The starting design is an antibody Fv modelled against a GIY-YIG nuclease family protein from Spongiibacteraceae.

Target: MTTDTRPWWVYVLLCRDGRTYTGMALNVEARYEAHLSGRGSLFTRINKPVCIVGARQFNTRTEAHREELALKKAGRYWVRRWCRTNPYTQLSSS

Starting design: VH: QVQLQQPGAELVKPGASVKLSCKASGYTFTDYAMHWVKQRPGRGLEWIGRIFPDDGDTKYNEKFKSKATLTVDKPSSTAYMQLSSLTSEDSAVYYCARRFRASPAAMGYWGQGTTVTVSS VL: QAVVTQESALTTSPGETVTLTCRSSTGSVAEWGYANWVQEKPDHLFTGLIGGTSNRFPGVPARFSGSLIGNKAALTITGAQTEDEAIYFCALFYDVIWVFGGGTKLTVL

The two are predicted to dock like this:
Amino acid sequence: MTTDTRPWWVYVLLCRDGRTYTGMALNVEARYEAHLSGRGSLFTRINKPVCIVGARQFNTRTEAHREELALKKAGRYWVRRWCRTNPYTQLSSS
Amino acid sequence: QVQLQQPGAELVKPGASVKLSCKASGYTFTDYAMHWVKQRPGRGLEWIGRIFPDDGDTKYNEKFKSKATLTVDKPSSTAYMQLSSLTSEDSAVYYCARRFRASPAAMGYWGQGTTVTVSS
Amino acid sequence: QAVVTQESALTTSPGETVTLTCRSSTGSVAEWGYANWVQEKPDHLFTGLIGGTSNRFPGVPARFSGSLIGNKAALTITGAQTEDEAIYFCALFYDVIWVFGGGTKLTVL
Repeated sequence: MTTDTRPWWVYVLLCRDGRTYTGMALNVEARYEAHLSGRGSLFTRINKPVCIVGARQFNTRTEAHREELALKKAGRYWVRRWCRTNPYTQLSSS
Repeated sequence: QVQLQQPGAELVKPGASVKLSCKASGYTFTDYAMHWVKQRPGRGLEWIGRIFPDDGDTKYNEKFKSKATLTVDKPSSTAYMQLSSLTSEDSAVYYCARRFRASPAAMGYWGQGTTVTVSS
Repeated sequence: QAVVTQESALTTSPGETVTLTCRSSTGSVAEWGYANWVQEKPDHLFTGLIGGTSNRFPGVPARFSGSLIGNKAALTITGAQTEDEAIYFCALFYDVIWVFGGGTKLTVL
């Protein structure tokens, strides 16, 4: 349970209009639930998520934040490639 | 826990319409899309489309756009697919299915399927 | 619309390793095209095997594994058993739609 104190993730959501949303979280599935219920962000409240299409854990918050910023500035093609190399493959409960 | 209940069979005449049901239980119905899949013997599986129950947003396989209509009834947690202008090519088993939470690639929960037989 | 291609049939023997493949007409499976593998046994008995390209569903035997090989998704059965005789479908997810392959009939003799 111990990493650099806290295990930050960068994650990418696919939304219903085909655009993506990039965020950071300590628990990606809990954050996804917040987005589904409209408590995650204005973007995902208006354009509800379909699923998580990429996620990657980082050793430090600073590394995660840098990657999040890079993805937010990136074009659609780069984001899709990032998700392909960092797929979200968890099949946890329900 | 998650269950998708479908009737076992429907016998219908050519040219008619049929409305297939899928009753969901064990989860919050409005949180997940319901998918529909067609299976004909020896011809594999075909994805028909999906509907989000919360607002009725639909997406269809282009092949089925003029054949299938997806709807939901939120109070009963039931998804529906209407097939119109039935022909023998519509004789098939039709499944409803739901993804695992959050995962784009995991169609984890399947109904038992409804066998539609179109005969004169 | 994408076409997903699988081998139509493969024959193997008990104890052997067999690999089924799945490719897309539109390019790399690794884009949004996460692969899902589903097994069909007689009387339309469908069992999910692999989701997210490589993750086994709960209860699926360890002999089943999923991977990417180049631009294809692959299902490998290491030490095939007679009960593995079935039809195997892959499904690829593109943006918000699913595309199934035609299925591979695996015979175990």

All structures and binding effects here are computed, not measured. H: and L: mark the binder's heavy and light chains, and unprefixed residues belong to the target. Numbering runs sequentially along each chain.

In CDR-H2, H:Asp54 and H:Asp55 form salt bridges with a basic patch made of target Arg16 and Lys48. CDR-H3 hydrogen-bonds to the strand carrying Val50 and Ile52. The light chain pairs acidic residues with Arg80 and lays aromatic rings against Leu14, Val53 and Leu91.

## Mutant 1

Will the target be bound less tightly after H:P104V and L:V96T? No, more tightly, by prediction.

In CDR-H3, H:Pro104 rests on Cys51, whereas valine reaches Tyr88 and Leu91. The neighbouring H:Ser103 gains contacts with Glu29 and Tyr32, while H:Arg101 gives up its salt bridge to Glu33. In CDR-L3, threonine touches Leu14 as valine did. Removing proline may let the heavy loop settle better, though neither replacement is tested alone. Both enter the working design.

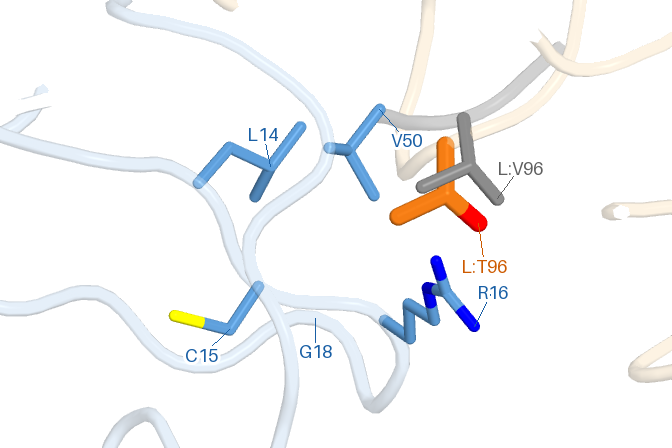
L:V96T near Leu14, Arg16 and Val50, with the old side chain gray, the new one orange and target residues blue. Each close-up shows one of several predicted models, with close polar atoms joined by dashes; the description keeps to bonds found in a majority of the models.

## Mutant 2

Good or bad for binding: H:D55W with L:W32Y? Very bad, the prediction says.

H:Asp55 pairs with Arg16, and L:Trp32 in CDR-L1 covers a surface including Leu14, Val53 and Cys83. The mutant cannot be placed reliably, so its contacts are unknown. Trading a negative charge for a bulky ring beside arginine is a plausible cause, but the tyrosine may contribute.

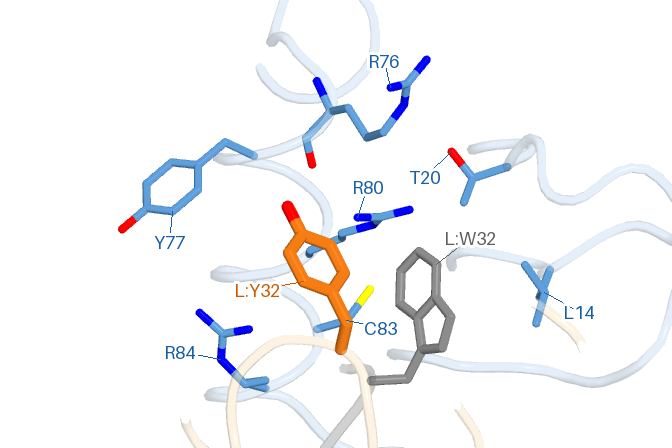
L:W32Y laid onto the earlier pose, near Leu14, Thr20, Arg80 and Cys83.

## Mutant 3

Does H:F52P weaken binding? No, it strengthens predicted binding.

Phenylalanine and proline both lie against Arg16, so the contacts do not explain the gain. Proline might steady CDR-H2 in a useful shape. The working design takes this replacement.

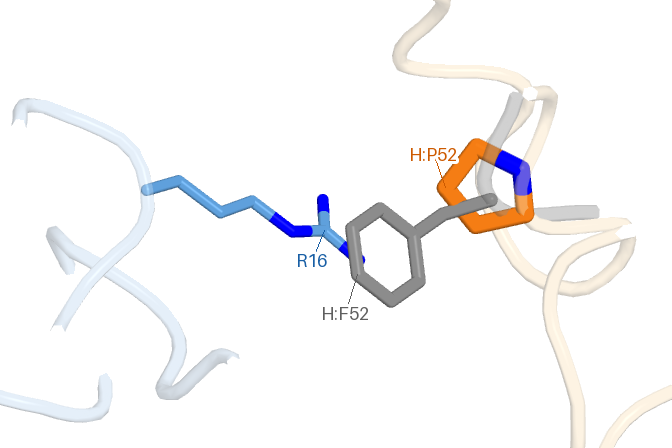
H:F52P beside target Arg16.

## Mutant 4

Is L:F57L bad news for binding? Yes, modelled binding suffers.

The CDR-L2 phenylalanine leans on Leu91, while leucine finds no lasting contact. H:Phe100 and H:Arg101 lose Leu91 too. Leucine is still hydrophobic, but it seems to lack the reach of the flat ring.

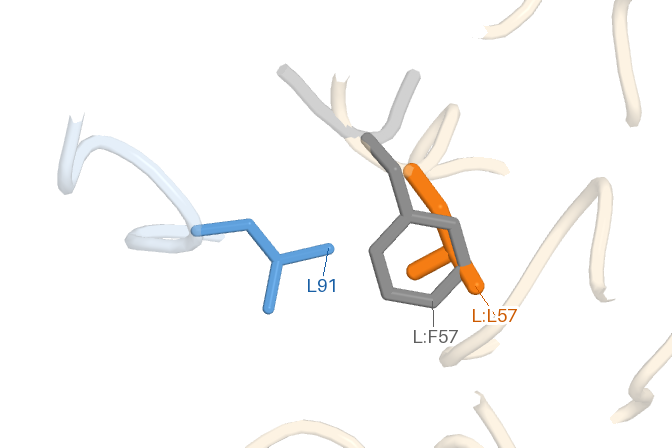
L:F57L beside target Leu91.

## Mutant 5

Will the target be held less tightly after H:R99S? Yes, far less tightly in the model.

H:Arg99 in CDR-H3 hydrogen-bonds to the backbone of Val50. No dependable pose emerges with serine, which is probably too short to span that gap.

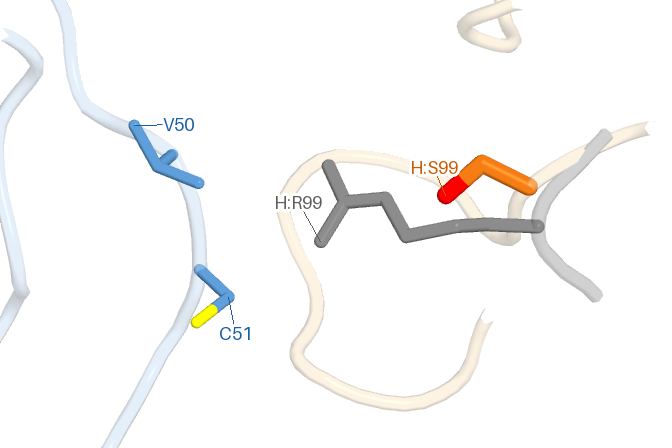
H:R99S laid onto the earlier pose, near Val50 and Cys51.

## Mutant 6

Are H:D55E and L:A30L good or bad for binding? Bad, with a large predicted loss.

H:Asp55 bridges to Arg16 and Lys48, but glutamate only grazes Arg16. The charge is unchanged, which suggests that side-chain length matters here. In CDR-L1, alanine sits against Arg84, which the larger leucine hardly meets. Either replacement could be responsible.

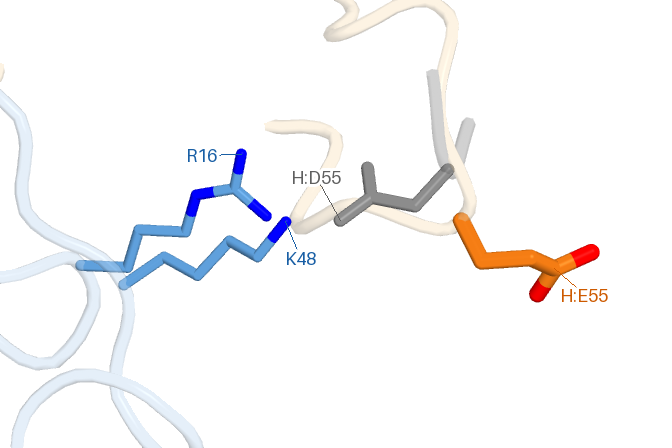
H:D55E with target Arg16 and Lys48.

## Mutant 7

Do H:D55N and H:S103K weaken binding? Yes, they are predicted to weaken it greatly.

Asparagine removes the charge that H:Asp55 offers Arg16 and Lys48. Lysine replaces a small serine that hydrogen-bonds to Glu29 and fits against Tyr32 and Ile52. With no trustworthy pose for the mutant, lost charge pairing and crowding are both only inferences.

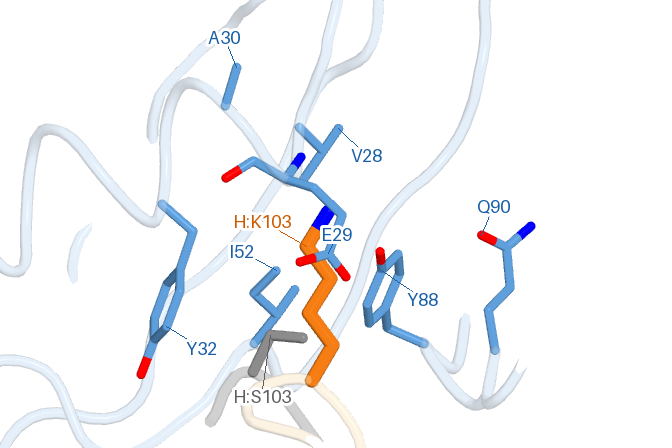
H:S103K laid onto the earlier pose, near Glu29, Tyr32, Ile52 and Tyr88.

## Mutant 8

Are H:D31S and H:A105P bad news for binding? No, good news: computed binding rises.

Neither aspartate nor serine at H:31, in CDR-H1, keeps contact with the target. H:Ala105 only brushes Cys51, whereas proline settles against it and may stiffen CDR-H3. That is the likelier source of the gain, although the replacements come together. Meanwhile L:Asp95 loses its salt bridge to Arg80. Both replacements join the working design.

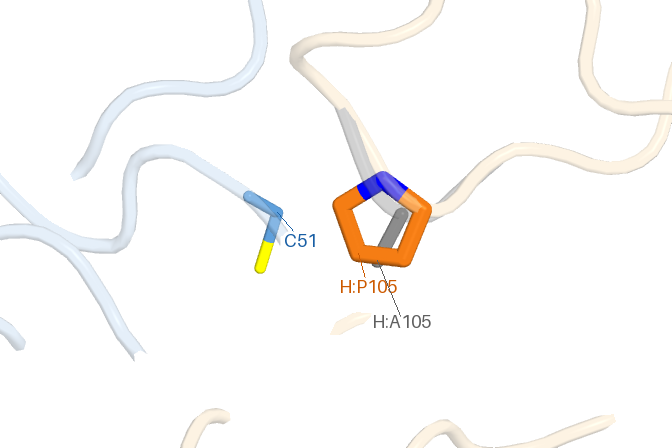
H:A105P beside target Cys51.

## Mutant 9

Will the target be bound less tightly after L:W32V? No, about equally tightly, by prediction.

Tryptophan touches Leu14, Thr20, Val53, Arg80 and Cys83, and valine holds none of them. Nearby shifts may compensate: L:Glu31 moves from Arg80 to Arg84, and L:Asp95 takes over the Arg80 salt bridge. A broad contact need not be essential. The working design keeps tryptophan.

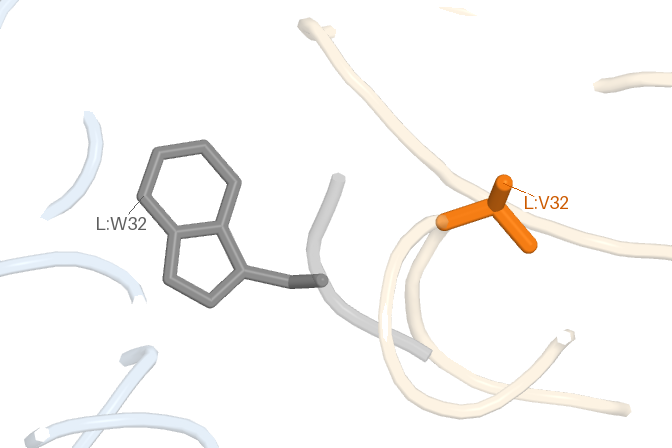
L:W32V with the old binder laid onto the new pose, and no target residue near enough to draw.

## Mutant 10

Good or bad for binding: H:P52L with H:R99T? Very bad, in the model.

Proline and leucine at H:52 both merely skim Arg16. Threonine at H:99, however, loses arginine's hydrogen bond and packing with Val50. Together with the serine result, this points to a need for length at H:99, without clearing the leucine.

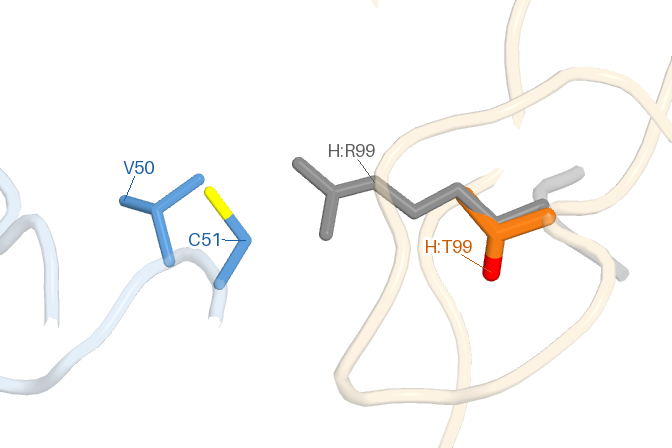
H:R99T near target Val50 and Cys51.

## Mutant 11

Do H:D57L and H:P105L weaken binding? Yes, predicted binding falls.

H:Asp57 in CDR-H2 forms a salt bridge with Arg16, which uncharged leucine cannot replace. Leucine at H:105 still meets Cys51, but L:Phe93 loses Cys51 and L:Thr96 loses Leu14. The cost may lie in the missing charge, the added bulk or both.

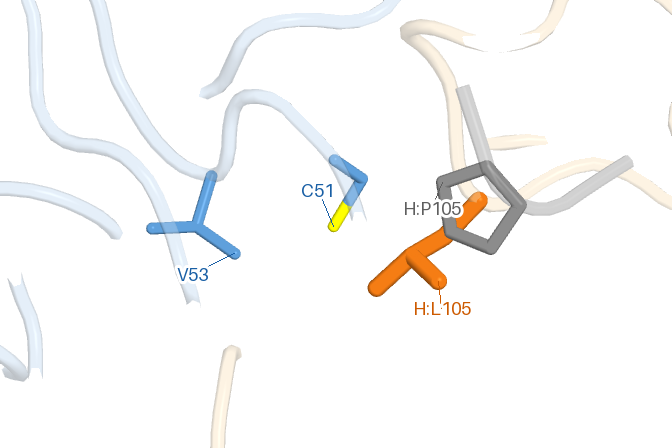
H:P105L near target Cys51 and Val53.

## Mutant 12

Are H:S31D and H:V104P bad news for binding? Yes, expected binding suffers badly.

H:Ser31 has no stable contact, while H:Val104 lies against Tyr88 and Thr89. The mutant's placement is too uncertain to read. Both replacements restore starting residues, but proline at H:104 now adjoins H:Pro105, and consecutive prolines may constrain the loop too much.

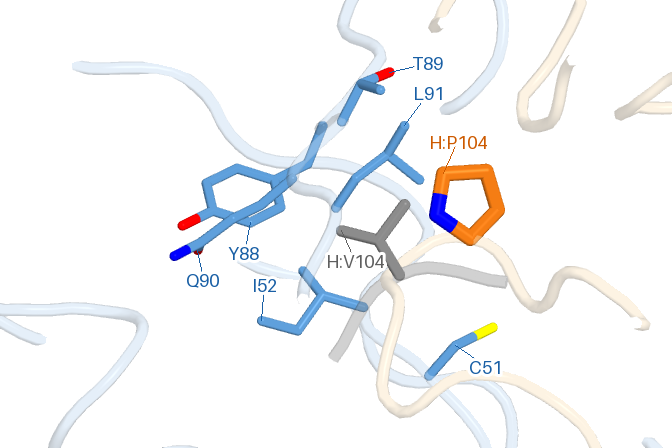
H:V104P near target Cys51, Tyr88, Thr89 and Leu91.

## Mutant 13

Will the target be held less tightly after L:F57S? Yes, less tightly, as modelled.

Small, polar serine loses the ring's contact with Leu91, and H:Val104 and L:Tyr34 slip off Thr89. As with leucine, the result suggests that this site prefers a large aromatic surface.

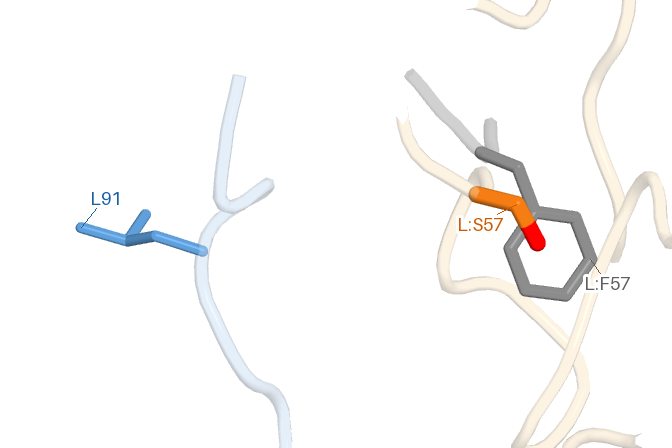
L:F57S beside target Leu91.

## Mutant 14

Is L:G52L good or bad for binding? Neither, as predicted binding stays about level.

This CDR-L2 glycine scarcely reaches Thr89, while leucine presses on Thr89 and Leu91. However, H:Val104 and L:Tyr34 lose their packing with Thr89, and L:Asn55 loses a hydrogen bond to it. Gains and losses appear to cancel, and glycine stays.

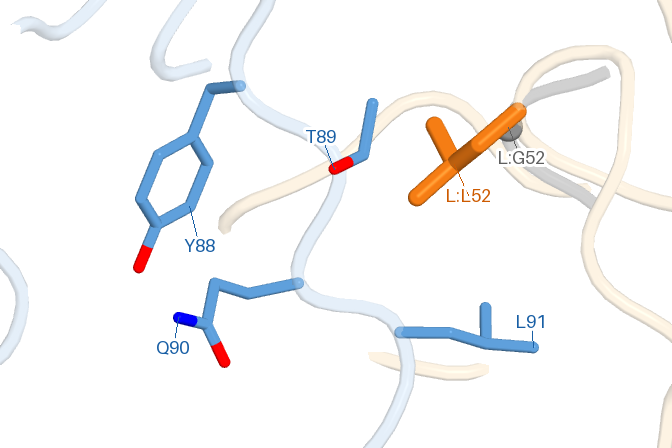
L:G52L beside target Tyr88, Thr89, Gln90 and Leu91.

## Mutant 15

Do H:R99K and L:W32V weaken binding? Yes, in the prediction they do.

Lysine keeps the hydrogen bond to Val50's backbone but loses arginine's packing there. Valine gives up the tryptophan's contacts and only grazes Arg84. Since L:W32V alone is about neutral, lysine is the likelier cause, perhaps because it lacks arginine's flat guanidinium group. Neither replacement is kept.

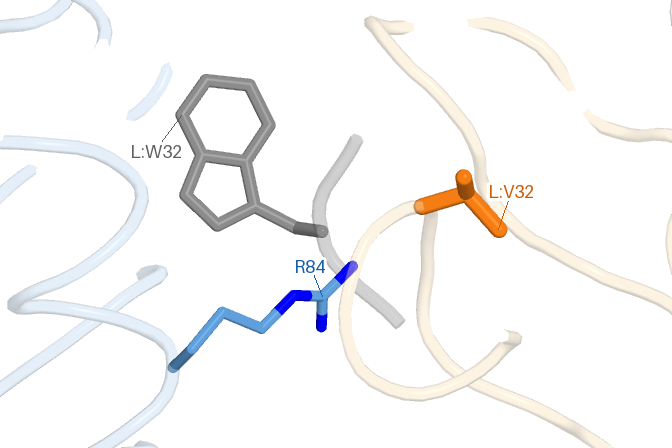
L:W32V near target Arg84, with the old binder laid onto the new pose.

## The resulting design

The best design is mutant 8, carrying H:D31S, H:F52P, H:P104V, H:A105P and L:V96T. Its predicted binding is far better than the starting design's, and its interface is modelled with moderate confidence.

Final design: VH: QVQLQQPGAELVKPGASVKLSCKASGYTFTSYAMHWVKQRPGRGLEWIGRIPPDDGDTKYNEKFKSKATLTVDKPSSTAYMQLSSLTSEDSAVYYCARRFRASVPAMGYWGQGTTVTVSS VL: QAVVTQESALTTSPGETVTLTCRSSTGSVAEWGYANWVQEKPDHLFTGLIGGTSNRFPGVPARFSGSLIGNKAALTITGAQTEDEAIYFCALFYDTIWVFGGGTKLTVL

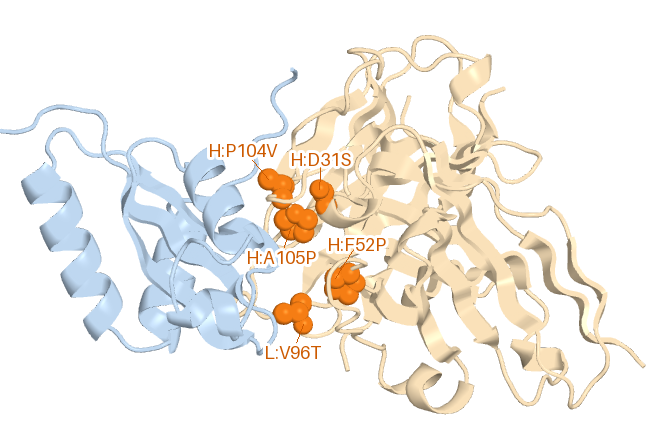
The whole final complex, with the target pale blue, the binder pale orange and side chains that differ from the start as orange spheres.

## What this target wants

Along the Val50 to Ile52 strand, the predictions favor arginine at H:99, small polar serine at H:103 and proline at H:105, with valine at H:104 facing Tyr88 and Thr89. At Arg16 and Lys48, they favor aspartates at H:55 and H:57, supported by proline at H:52. Against Leu91, they favor phenylalanine at L:57. The evidence is cleanest for H:52, H:99 and L:57, since the other positions change only in pairs.

The predictions argue against shortening H:Arg99, shrinking L:Phe57, neutralizing the acidic CDR-H2 residues, lengthening H:Asp55, or putting bulky side chains or consecutive prolines at H:103 to H:105. They tolerate valine at L:32 and leucine at L:52, so more contact does not by itself mean better predicted binding.